The binder covers a largely helical patch on a phosphate ABC transporter substrate-binding protein from Shewanella, together with the loops on either side of it. This surface mixes small and bulky hydrophobic side chains with amides and several arginines. The binder is a helical minibinder of 94 residues.

Target sequence: MKYLIGLLTLILTLPLRAEGDLLVVVSRESHVESLTKSEVVDLFMGRYVNFPNGDKAKVFDLAPKSELKGLFYQKLVNRTEAQINAYWARLLFSGRNTPPKETESADQLIHELLSSRHGIGYISSQDLTNSLKVVYRFEAL

Starting binder sequence: MTERERTIARNRRYYGGYARYKGIPAEEVEALSEEELLALLRGAFAELASLFDSIEDIRAAFREEASQHPEDADPDDEADFEEFLADMAEVLAQ

Structure prediction before any mutation:
Amino acid sequence: MKYLIGLLTLILTLPLRAEGDLLVVVSRESHVESLTKSEVVDLFMGRYVNFPNGDKAKVFDLAPKSELKGLFYQKLVNRTEAQINAYWARLLFSGRNTPPKETESADQLIHELLSSRHGIGYISSQDLTNSLKVVYRFEAL
Amino acid sequence: MTERERTIARNRRYYGGYARYKGIPAEEVEALSEEELLALLRGAFAELASLFDSIEDIRAAFREEASQHPEDADPDDEADFEEFLADMAEVLAQ
Repeated sequence: MKYLIGLLTLILTLPLRAEGDLLVVVSRESHVESLTKSEVVDLFMGRYVNFPNGDKAKVFDLAPKSELKGLFYQKLVNRTEAQINAYWARLLFSGRNTPPKETESADQLIHELLSSRHGIGYISSQDLTNSLKVVYRFEAL
Repeated sequence: MTERERTIARNRRYYGGYARYKGIPAEEVEALSEEELLALLRGAFAELASLFDSIEDIRAAFREEASQHPEDADPDDEADFEEFLADMAEVLAQ
């Protein structure tokens, strides 16, 4: 009983991070349970179009100039958003590949993931719900 | 093939890539007249241009990407990208 009260007090006094962790997520109904960093890179940079289990992947992205988008690509591949935009412009307009599908907000991205068991995206941990499954977690900010 | 015909072929390829991204069927793109193609391509290029402060910023980002990540580079990429930027500028000027 005494250490239960102390544990609750300790939990209540711990500061919460405002931004949270950056998470790569799929629908809970997805057959994908986890991905390595290189597998995430391969999907988001368009090097592969399938998950390692063979299921076709539908890759979603956030809107241009969103703060989380810039952070995601910096942590994933050490590229600025401008570099990512130039990378995809080259491939898209040459007909070689297509970029991830852009969404207007984290809410729209989550909606798209729940509508497609083959979808993959990224969110702040503050947006995580029971209907999503974390397949890769970046180191804390 | 004339220079005009080569330019239209490149522009059709550019819009074909964009259209695929937008989910527009290839048959619909192939049916476009040259006038329709250029109007739609101008819109697609305006969307791309809105992501940058200038065409020079696009070029700078491409060169930085190529220098830092040669594993994603193709031998013809710099010349092809300069041609693309020239075509983009021409289409946007119309």

All structures and effects on binding described here come from computation, not from measurement.

In the starting model, binder helices 1, 3 and 5 gather around target F93, while helix 4 and the loop after it run past target Q83, R79 and R47. Each mutant carries one substitution and is compared with the working design, meaning the best-ranked sequence up to that point.

The first mutant, G17->V, alters a glycine in binder helix 1 that only grazes target L92 and G95. The variant shows a large loss of predicted affinity. It cannot be placed on the target with confidence, so its contacts cannot be read. Glycine has no side chain, and one plausible inference is that a branched valine leaves the helix too little room to approach the target.

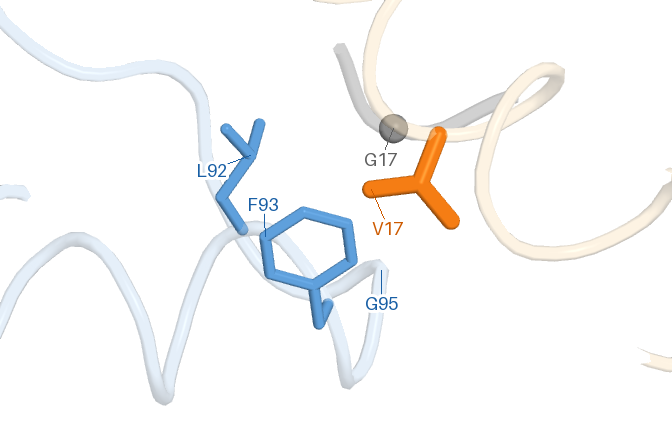
G17->V is shown with target L92, F93 and G95, with the old residue in gray, the new one in orange and the target's residues in blue. Throughout, dashed lines are the polar contacts of just the one model drawn; the description keeps to bonds found in a majority of the models.

F84->G removes a ring in binder helix 5 that rests against target F93. Predicted binding after this substitution is weaker. The glycine hardly reaches F93, and contacts shift along helix 1: binder R13 gains a hydrogen bond to the F93 backbone, but binder Y18 leaves F93 and binder Y21 leaves target L92 and T98. The ring probably helps to shape the pocket that receives F93.

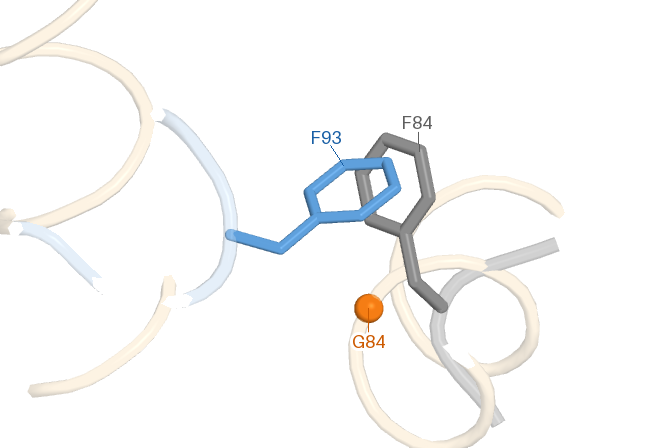
F84->G is shown beside target F93.

In binder helix 4, F62->V replaces a phenylalanine that lies against target R90. With this change, modelled binding suffers. The valine touches target A86 and R90, and binder E65 gains a salt bridge to R90. Among other shifts, however, binder Y21 loses its hydrogen bond to the backbone of target P100, and binder F45 and F52 lose target F93 and A82, respectively. The smaller side chain seems to change how the whole binder sits.

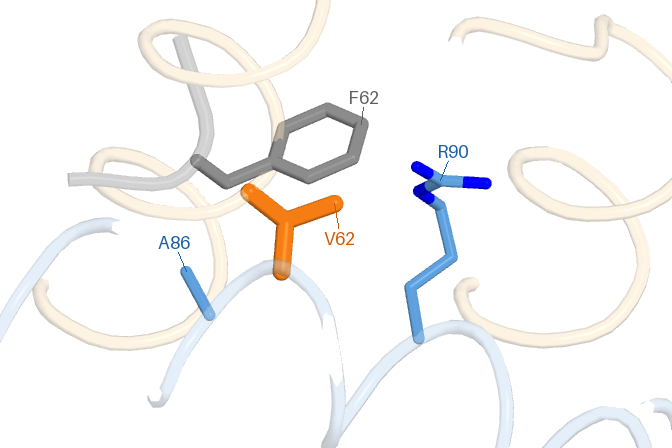
F62->V is shown with target A86 and R90.

E64->K reverses the charge of a helix 4 residue that contacts target Q83. With the working design as the baseline, it greatly raises predicted affinity, and K64 is carried forward. The lysine contacts Q83 just as the glutamate does, so the contacts do not explain the gain. Longer-range electrostatics, or relief of repulsion within this acidic stretch of the binder, may contribute.

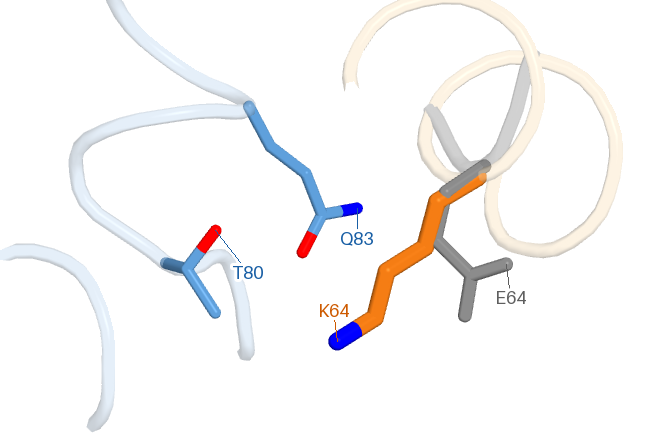
E64->K is shown with target T80 and Q83.

L48->M changes a leucine in binder helix 3 that sits against target A89 and F93. When it is introduced, the complex is predicted to be weaker. Methionine keeps both partners, so no lost contact accounts for the result. Its longer, more flexible chain may fill this space less snugly than a branched leucine.

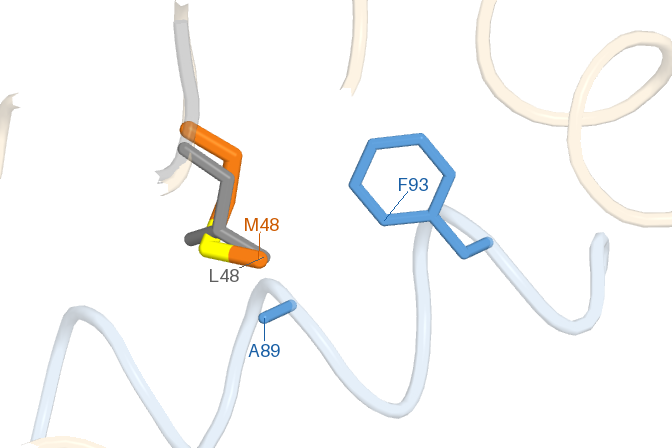
L48->M is shown with target A89 and F93.

F52->I lies in the loop after binder helix 3, where the phenylalanine covers target A82 and N85. Placed in the working design, it shifts computed binding sharply for the worse. No reliable arrangement of the complex emerges. Isoleucine is also hydrophobic, which suggests that the reach or flat shape of the ring matters over this part of the target helix.

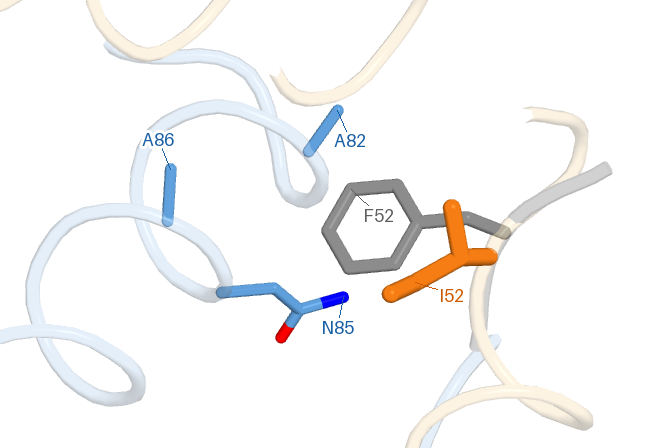
F52->I is shown with target A82, N85 and A86.

A73->Y affects the loop between binder helices 4 and 5, at an alanine with no lasting contact with the target. The variant gives a gain in predicted affinity, and Y73 joins K64 in the working design. The tyrosine lies against target R90, and binder E65 gains a hydrogen bond to target Q83. Aromatic rings pair well with the flat, charged end of arginine, so the added contact is a likely source of the gain.

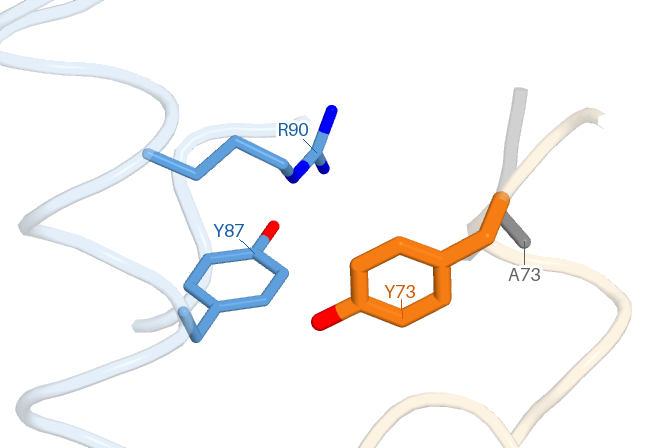
A73->Y is shown with target Y87 and R90.

Y14->N puts a short amide in place of a helix 1 tyrosine that leans on target F93. Binding after this substitution is expected to be weaker. The asparagine makes only glancing contact with F93. It is probably too short to stand in for tyrosine at this edge of the pocket.

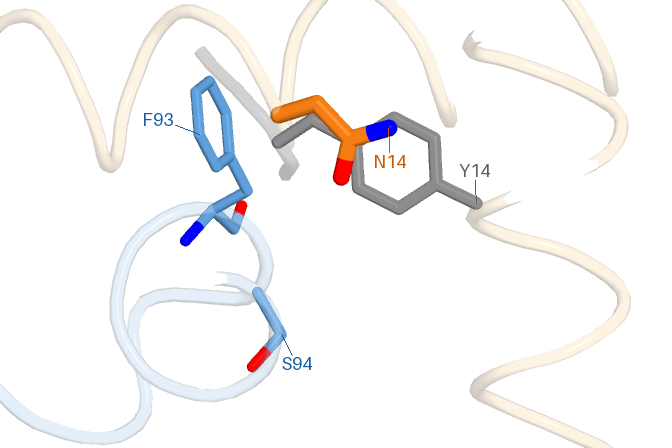
Y14->N is shown with target F93 and S94.

T2->S removes a methyl group near the binder's amino terminus, where the threonine has no persistent partner on the target. In this case, predicted binding is essentially unaffected, and the working design keeps T2. Serine likewise makes no regular contact, and the result is in keeping with a conservative change away from the interface.

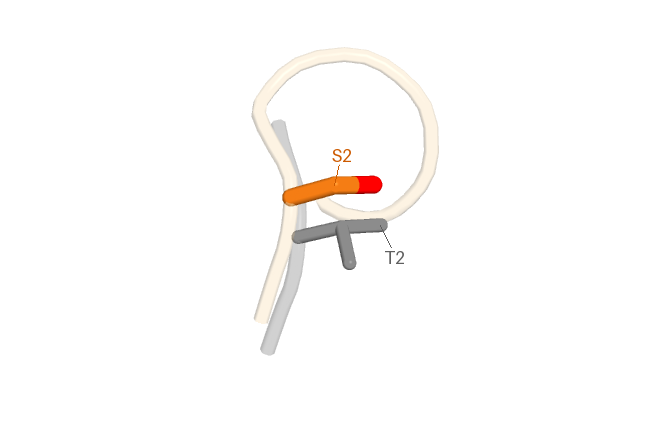
T2->S is shown with no target residue near enough to be drawn.

F45->L exchanges a helix 3 ring that contacts target F93 for a smaller aliphatic side chain. Relative to the working design, it greatly lowers predicted affinity. Leucine still touches F93, but binder F84 no longer does, binder D77 stops resting against target R90, and binder Y21 loses its hydrogen bond to the backbone of target P100. These scattered losses suggest that F45 also braces the binder helices in their binding arrangement.

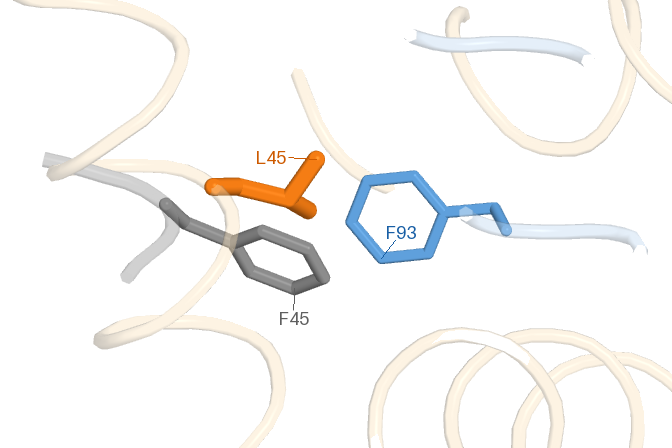
F45->L is shown beside target F93.

F52->T places a small polar residue at the binder loop position that covers target A82 and N85. When it is introduced, the modelled complex is weaker. Threonine makes no sustained contact with the target, and neighbouring binder L51 loses N85 as well. Both replacements at position 52 point to a need for the large ring, although the contacts do not show why threonine costs less than isoleucine.

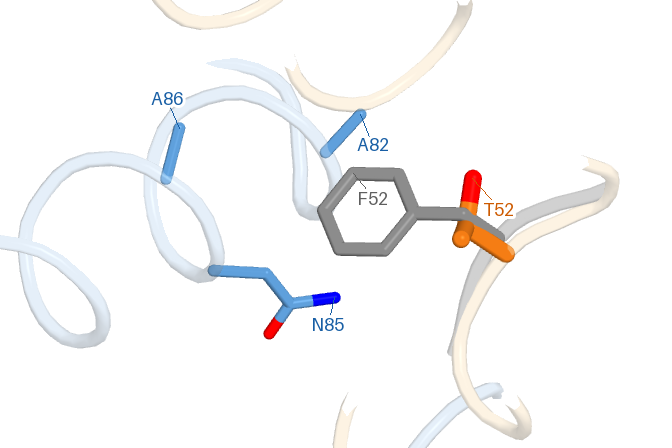
F52->T is shown with target A82, N85 and A86.

E65->F replaces a helix 4 glutamate that lies against target R79 and Q83, forming a salt bridge with the first and a hydrogen bond with the second. In the working design, it causes a large unfavorable shift in predicted binding. The ring touches target M45, R79, Q83 and Y87 but can form neither polar bond, while binder K64 loses Q83 and binder Y73 loses target R90. Broader nonpolar contact apparently cannot make up for the paired carboxylate.

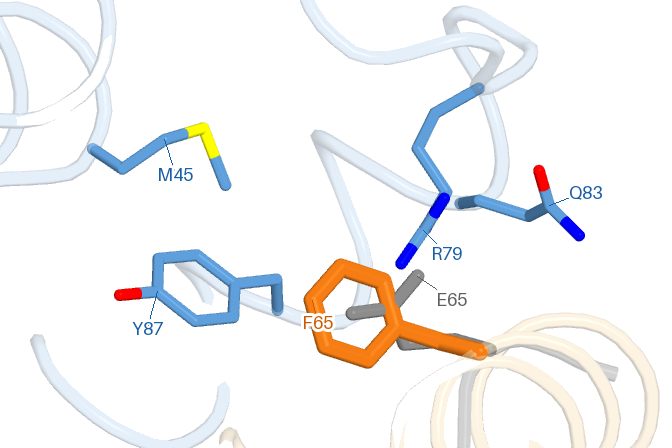
E65->F is shown with target M45, R79, Q83 and Y87.

E65->D shortens the same glutamate, the partner of target R79 and Q83, by one methylene group. This variant shows a gain in predicted affinity, and D65 is carried forward with K64 and Y73. Aspartate keeps both the salt bridge and the hydrogen bond, and binder D74 gains a salt bridge with target R96. The shorter side chain may let the following binder loop settle nearer the target without giving up either bond.

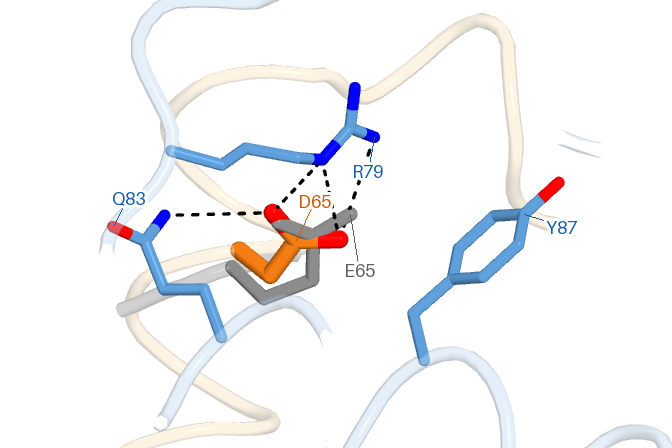
E65->D is shown with target R79, Q83 and Y87.

Y18->D puts a carboxylate in binder helix 1, in place of a tyrosine that sits against target F93. Computed binding after this substitution is much weaker. The aspartate finds no stable partner on the target. The likely cost is twofold: the pocket loses an aromatic wall, and a charge that prefers water is left near a hydrophobic cluster.

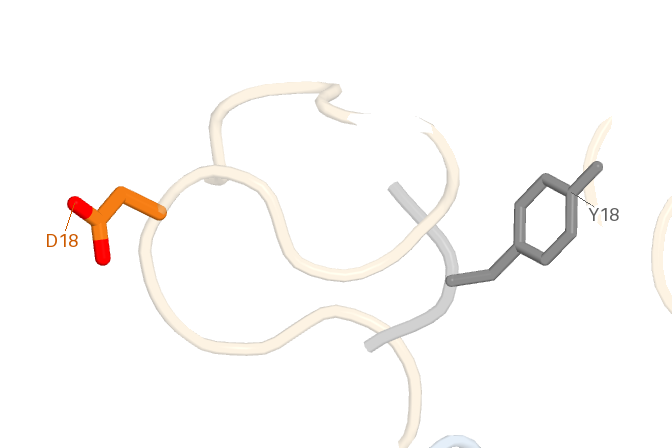
Y18->D is shown with the old binder laid onto the new pose and no target residue near enough to be drawn.

D72->Y changes a binder loop residue that forms salt bridges with target R47 and R79, touches target Y87, and hydrogen bonds through its backbone to target R90. Here modelled binding is about the same, and the working design keeps D72. Tyrosine gives up the salt bridges but lies against target M45, R47, R79 and Y87, and the backbone bond survives. The added packing seems roughly to repay the lost charge pairing.

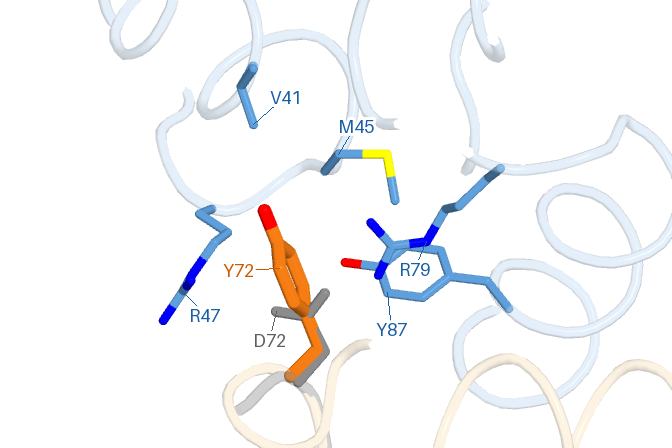
D72->Y is shown with target V41, M45, R47, R79 and Y87.

Y14->F removes the hydroxyl from a helix 1 tyrosine in contact with target F93. Against the working design, it lowers predicted affinity. The ring keeps F93 and also touches target L92, yet binder D74 and D77 both lose their salt bridges with target R96. Taken with the asparagine mutant, this suggests that the whole tyrosine matters, with its hydroxyl perhaps helping to organize the polar groups around R96.

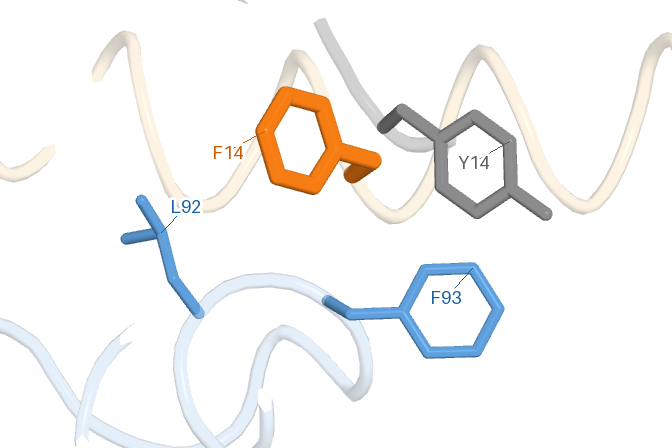
Y14->F is shown with target L92 and F93.

The best design of the series combines E64->K, E65->D and A73->Y. It ranks far above the starting design in predicted binding, and its interface is modelled with confidence.

Final binder sequence: MTERERTIARNRRYYGGYARYKGIPAEEVEALSEEELLALLRGAFAELASLFDSIEDIRAAFRKDASQHPEDYDPDDEADFEEFLADMAEVLAQ

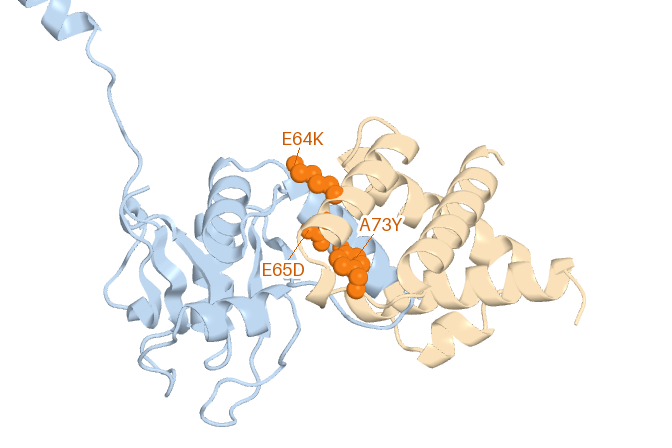
The whole final complex is shown with the target in pale blue, the binder in pale orange and the side chains that differ from the start as orange spheres.

For this target, the predictions favor a binder that encloses target F93 in a closely fitted, mostly aromatic pocket, built here from binder Y14, Y18, A44, F45, L48 and F84. Hydrophobicity alone does not appear sufficient, since tyrosine is preferred to phenylalanine at 14, phenylalanine to leucine at 45, and leucine to methionine at 48. Further along the target helix, the models favor binder F52 over the patch formed by target A82 and N85, and aromatic rings at binder positions 62 and 73 against target R90.

On the polar side, the predictions favor carboxylates that meet the target's arginines, notably a short aspartate at binder position 65 paired with target R79 and Q83. Binder D74 and D77 pair with target R96, although neither is varied directly. Charge preferences depend on position, because binder position 72 accepts aspartate or tyrosine, and position 64 strongly prefers lysine to glutamate. The changes to avoid, according to the models, are a branched side chain in place of binder G17, smaller or charged replacements for the interface rings, and the exchange of the carboxylate at 65 for hydrophobic bulk.